Side-chain swaps in a minibinder against plant eIF5A-1

A phenylalanine offered by a helix stands out in a site otherwise built from strands and loops. It belongs to the target, eukaryotic translation initiation factor 5A-1 from flowering plants (Mesangiospermae), paired here with a 93-residue minibinder. Every structure and every verdict on binding below is computed, and none is measured.

Target sequence: MSDEEHQFESKADAGASKTYPQQAGTIRKNGYIVIKNRPCKVVEVSTSKTGKHGHAKCHFVAIDIFTSKKLEEVYVPSSHNCDVPHVNRTDYQLIDISEDGFVSLLTENGNTKDDLKLPTDDSLLTQIKDGFAEGKDLVVSVMSAMGEEQICALKDIGGKN

Starting binder: DFVLDTYRVRLVDPDGRLIAPARRRVRRDAGPLTAATQRRNVDRATRFARALLLLARAQRPELAARYRDGFAVRVVLRGGDAIATVTPLPPRQ

Folding the sequences together gives this model.
């Protein structure tokens, strides 16, 4: 028997500091926009104009930066303020890979970060596992946006002695 | 006691002097201290100590100079501590 839990599904808790406004006409391919409350990377942008004094409209095709499973599309006037996520990349040294697929990372403050899993991209996953098994000094890049994080790249410190 | 959540890592030079504050902690395997769990704990502490020195070397010029040709790490587990001795390698040949 379900209780009346739907009263707690309010969307009033959206984090305003997680995004900033930017006019649609200034957003380019490889930039970012929020679509359906998700951080997305712009794959394609086109604009159309309606005559000499007409208002331009932007068509964005974008993909969720964490799931990468389907394209999203939006049409907005070029003067419209879109929400743009703050997207950050932070590098961490890889300390350990657990049997359950979680990793242990060293932060720049000398603390451990243990809450991320290995990436699902097969090429990246294989590179990380192979480098770790070989005993290499590995650095991973972690992408974060709108409260989510994911390992998105591998770097190798071994050449920088 | 069989179960400790972390080791307190002491990063020391070959003379035993602390390189980093002893407040840094690395995870340890829970449960009985078998030979297998001790090997995993030593390996994890070794990688952690190595990562700490690489970080410190990037931040402190005197450590960058001392360890510029690389280093070896040796870890001894004592109670709740992991004592990691980092020894500069000689220039490459």

Each design makes one swap in the incumbent, the best binder so far.

Design 1 makes the swap R24L in the binder's second strand, where the arginine hydrogen-bonds to the backbone of target N109 and G110 and rests against G110. The swap is predicted to boost binding greatly, and it is carried forward. The leucine only grazes target T112, but binder R25 gains a salt bridge to target D114, and binder F2 settles against target E99 and D100. The benefit may therefore be indirect, with the binder seating differently once the arginine is gone.

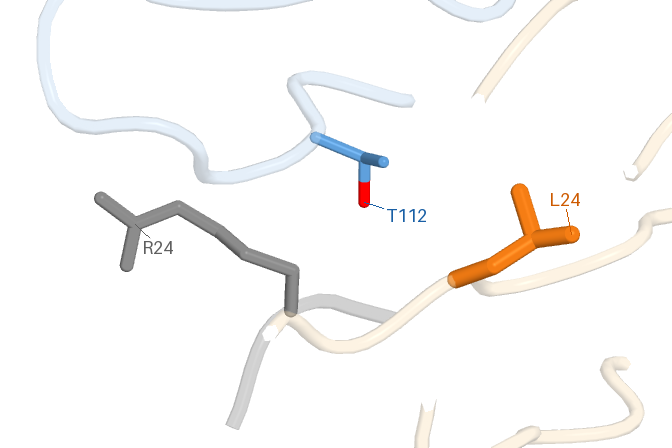
R24L near target T112, with the old binder laid onto the new pose, the old side chain in gray, the new one in orange and the target residue in blue. Here and below, any dashes link polar atoms that lie close in one sampled model; a bond that most other predictions lack is treated as absent in the text.

Design 2 tries F2P, replacing the first-strand phenylalanine that now lies against target E99 and D100. Predicted binding is about the same, so the incumbent stays. The proline finds no lasting contact, while binder R27 reaches the backbone of target D114 and binder R40 engages target D96 and I97. Either these contacts compensate or the ring contributes little.

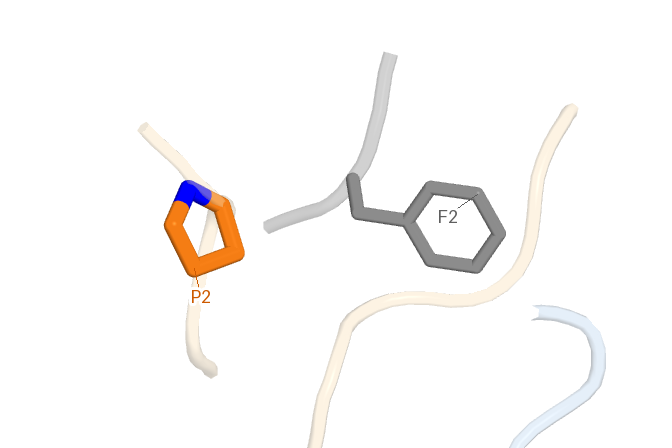
F2P, with the old binder laid onto the new pose and no target residue close enough to draw.

Design 3 brings R44V to the binder's first helix, where the arginine presses on target D96 and forms a salt bridge with it. This swap is predicted to boost binding and joins R24L in the incumbent. Valine still touches D96, and binder R40 takes over the salt bridge. A compact side chain plausibly eases crowding of positive charge between binder R40 and R47 while leaving the aspartate paired.

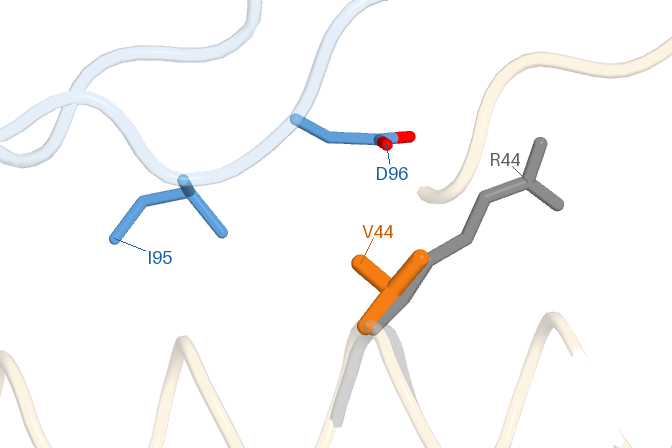
R44V beside target I95 and D96.

Design 4, R40N, replaces the arginine that now pairs with target D96 and hydrogen-bonds to the backbone of target I97. Expected binding hardly moves, and R40 is retained. The asparagine has no stable partner on the target. Binder R47 also pairs with D96, which may make this bridge dispensable.

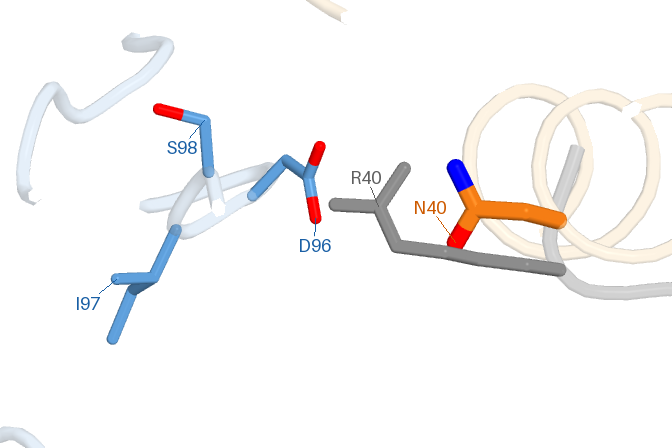
R40N with target D96, I97 and S98.

In design 5 the swap is A51N, at a helical alanine that touches target Q93 and hydrogen-bonds to it through its own backbone. The prediction is essentially unchanged, and the alanine stays. Asparagine keeps those contacts, adds a side-chain hydrogen bond to Q93 and reaches target I95, while the binder's second strand gains hydrogen bonds to target G110 and T112. The cost of stripping water from an amide may cancel these gains.

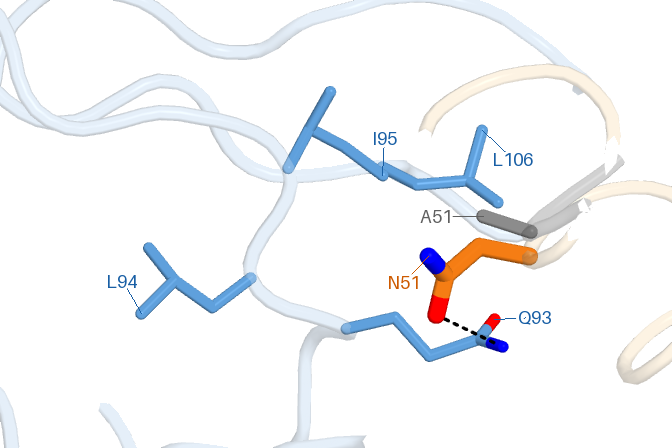
A51N among target Q93, L94, I95 and L106.

Design 6 introduces L54R, where the helical leucine only brushes target Q93 and D137. Modelled binding stays level, and the swap is set aside. Arginine lies against both residues, forms a salt bridge with D137, and hydrogen-bonds to Q93 and the backbone of target N161. Polar contacts compete with water, so these may bring little net return.

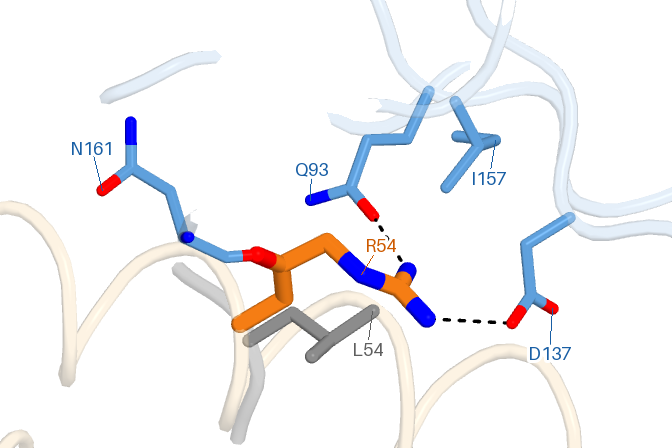
L54R with target Q93, D137, I157 and N161.

Design 7 carries A36E, at a helical alanine with no lasting target contact. The swap is predicted to be neutral for binding and is not kept. Glutamate finds no partner either, so its charge is probably too remote to matter.

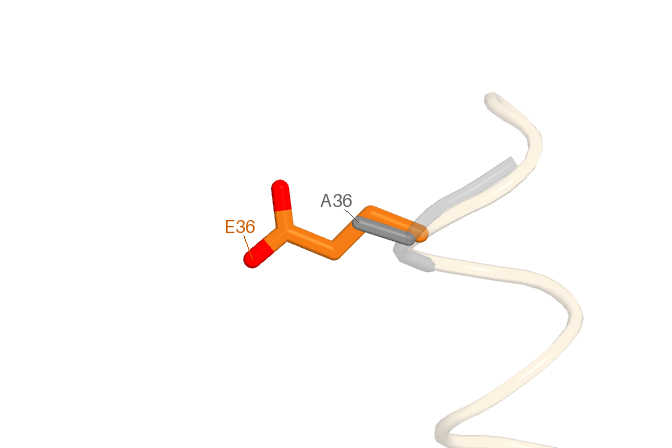
A36E, with no target residue near enough to draw.

Design 8 revisits the second strand with L24Q, replacing the leucine that grazes target T112. It is predicted to diminish binding sharply, so leucine remains. Glutamine rests against target G110, as the starting arginine does. Binder F2, R25 and R27 lose their contacts with target D100, D114 and S98, respectively. Both polar residues tried here fare much worse than leucine, which suggests that a nonpolar side chain helps position the surrounding strands.

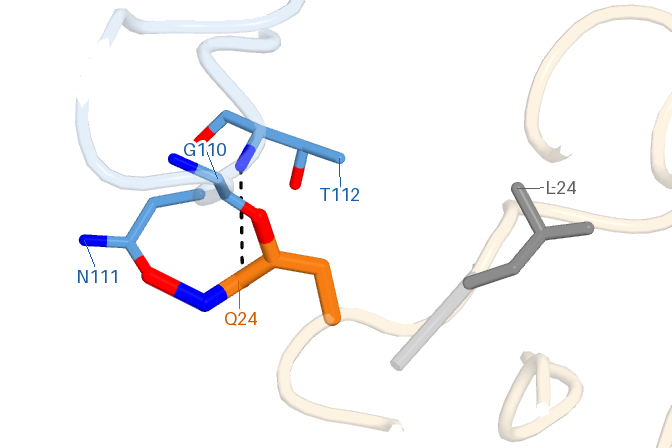
L24Q near target G110, N111 and T112, with the old binder laid onto the new pose.

Design 9 makes the swap R47K. This helical arginine hydrogen-bonds to the backbone of target I95, pairs with target D96 and leans on F132, the target's helical phenylalanine. Computed binding is much the same, and R47 stays. Of those contacts, lysine keeps only the one with F132, while binder F48 gains contact with target L106. A long side chain against the ring may be enough here.

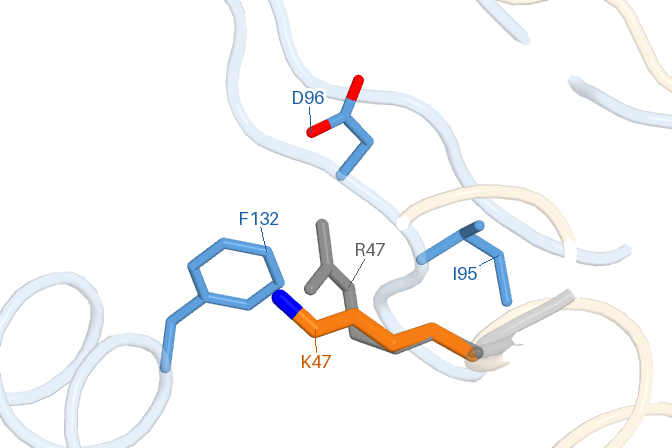
R47K beside target I95, D96 and F132.

Design 10 applies R27E to a second-strand arginine that lies against target S98 and F102 and forms a salt bridge with target D100. The swap is predicted to diminish binding greatly and is dropped. No reliable pose emerges, so new contacts cannot be described. Repulsion from D100 is a likely contributor, though losing the arginine could itself be enough.

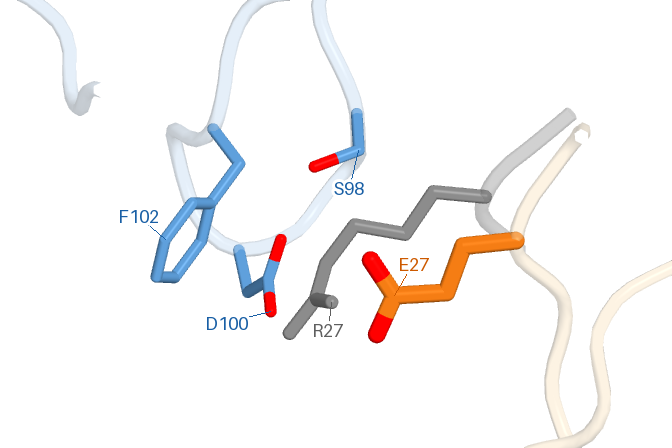
R27E near target S98, D100 and F102, with the variant laid onto the earlier design's pose.

Design 11, R27V, puts a small uncharged residue in place of the same arginine, the partner of target S98, D100 and F102. This too is predicted to diminish binding greatly, and R27 stays. Valine makes no sustained contact with the target. Repulsion cannot explain both results, so the position probably depends on arginine's reach and positive charge.

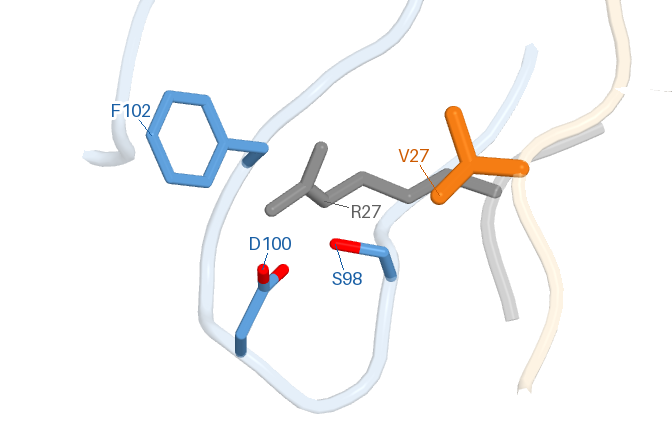
R27V with target S98, D100 and F102.

Design 12 tries L54D at the leucine that brushes target Q93 and D137. Aspartate is predicted to diminish binding, leaving the incumbent in place. It only skims Q93, and binder R50, L52 and Q59 lose their contacts with target D137, L106 and E108, respectively. Since leucine and arginine are both tolerated, the likely trouble is a negative charge beside D137.

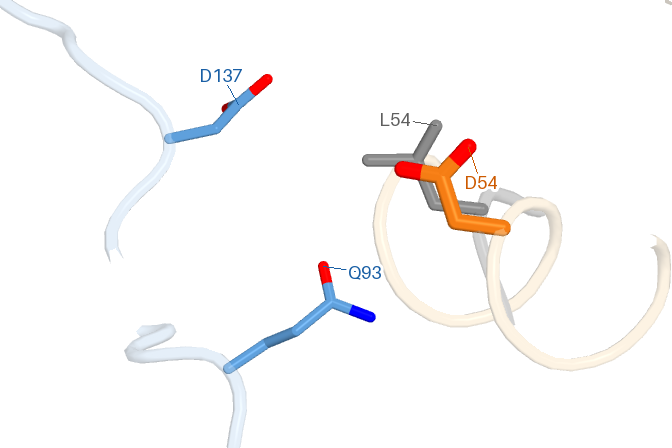
L54D beside target Q93 and D137.

Design 13 makes the swap A22G, at a second-strand alanine in glancing contact with target G110. Glycine is predicted to boost binding, and this design becomes the incumbent. Its own contact remains slight, but binder R23 now forms backbone-to-backbone hydrogen bonds with target G110 and T112, and the backbone of binder R25 bonds to T112. Losing the methyl group may give the strand room or flexibility to pair with the target's strand. Some of these bonds also appear with A51N without benefit, so the explanation is tentative.

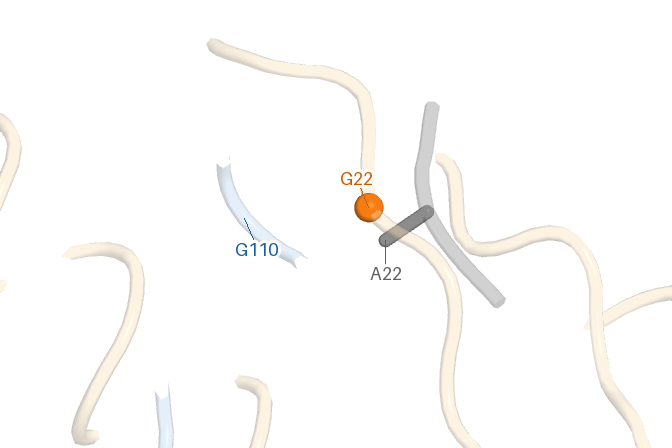
A22G next to target G110.

Design 14 tests L54R in the new incumbent, where the leucine lightly touches target Q93, D137 and I157. Again predicted binding holds steady, and leucine is retained. Arginine sits more firmly against these residues and pairs with D137, perhaps just repaying the cost of ordering a long, charged side chain.

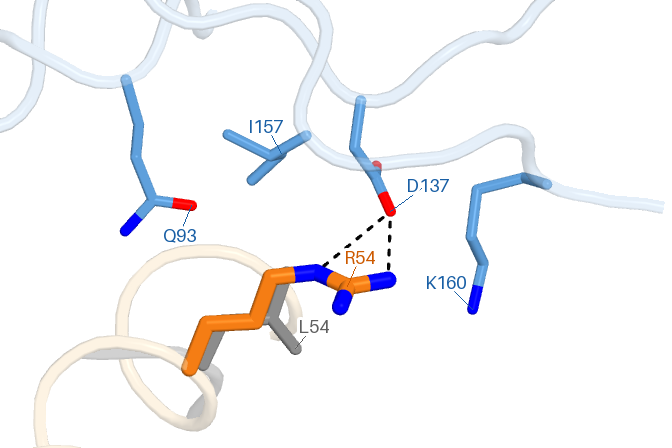
L54R among target Q93, D137, I157 and K160.

Design 15 carries D5E, at a first-strand aspartate with no persistent target contact. No real change in binding is predicted, and D5 stays. Glutamate likewise makes no contact, as might be expected of a conservative swap outside the interface. Binder L52 loses touch with target L106 at no evident cost.

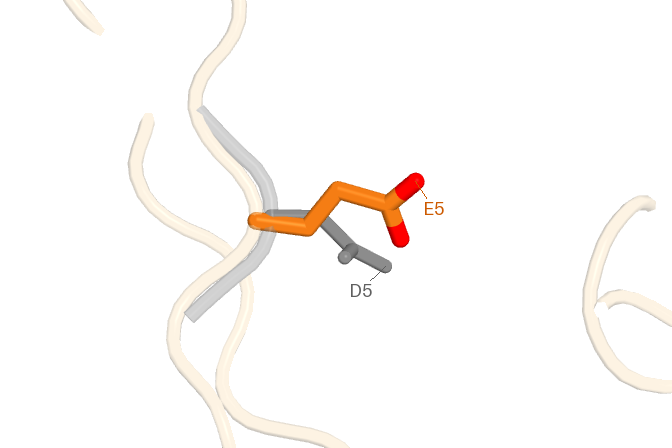
D5E, with no target residue within drawing range.

Design 16, R50W, replaces the helical arginine that forms a salt bridge with target D137. Modelled binding is comparable, so the incumbent stands. Tryptophan hydrogen-bonds to D137 instead, suggesting that a neutral donor can serve here.

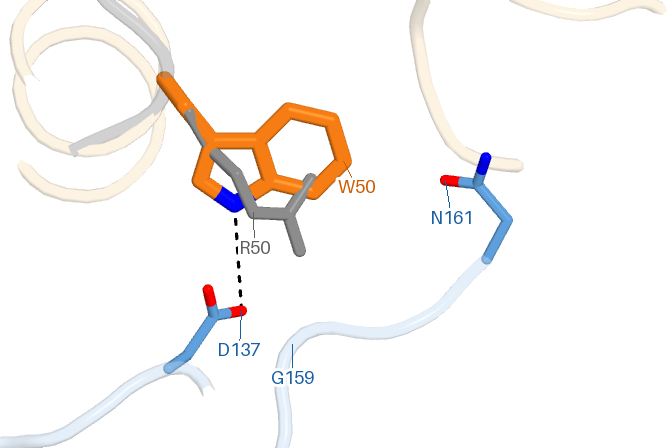
R50W with target D137, G159 and N161.

Design 17 makes the swap R25T. This second-strand arginine pairs with target D114 and hydrogen-bonds to target T112 through both its backbone and its side chain. Predicted binding is about equal, and R25 is kept. Threonine preserves the bond from its backbone to T112 and offers D114 a hydrogen bond, apparently an adequate substitute for the salt bridge.

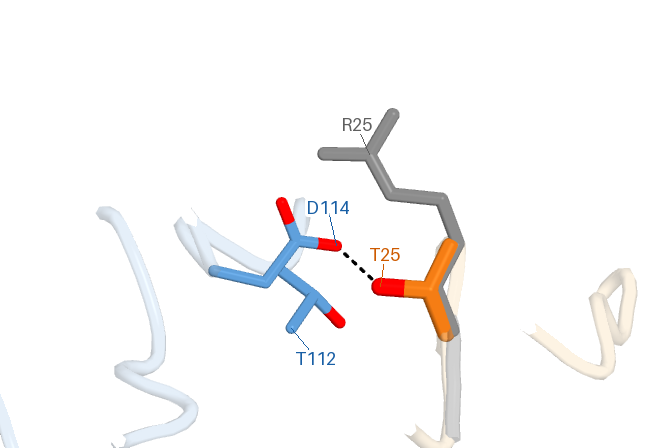
R25T beside target T112 and D114.

The best of the series is design 13, A22G+R24L+R44V. Together these swaps are predicted to boost binding greatly over the start, and the interface is modelled with confidence.

Final binder: DFVLDTYRVRLVDPDGRLIAPGRLRVRRDAGPLTAATQRRNVDVATRFARALLLLARAQRPELAARYRDGFAVRVVLRGGDAIATVTPLPPRQ

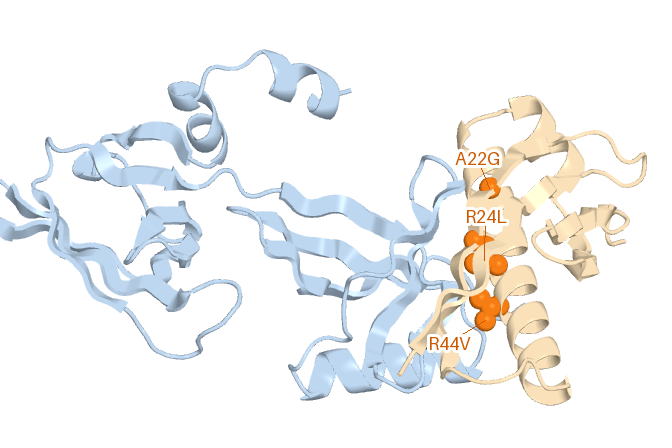
The whole final complex, with the target in pale blue, the binder in pale orange and the side chains that differ from the start as orange spheres.

The predictions favor a binder that meets this acidic site with a strand and a helix. On the binder's strand, they favor arginine at 27, reaching target S98, D100 and F102, along with nonpolar leucine at 24 and glycine at 22, beside the backbone pairing with target G110 and T112. Binder position 25 can serve target D114 with either arginine or threonine.

On the binder's helix, compact valine is preferred to arginine at 44, against target D96. Binder position 47 accepts arginine or lysine against target F132, and position 50 accepts arginine or tryptophan as a donor to target D137. Binder F48, L52 and L55 cover the hydrophobic patch at target I95 and L106, although no swap tests them.

The predictions argue against glutamate or valine at binder position 27, arginine or glutamine at 24, and aspartate at 54. Extra polar contacts at binder positions 51 and 54 bring no clear predicted gain, so a swap that adds contacts does not necessarily improve the design.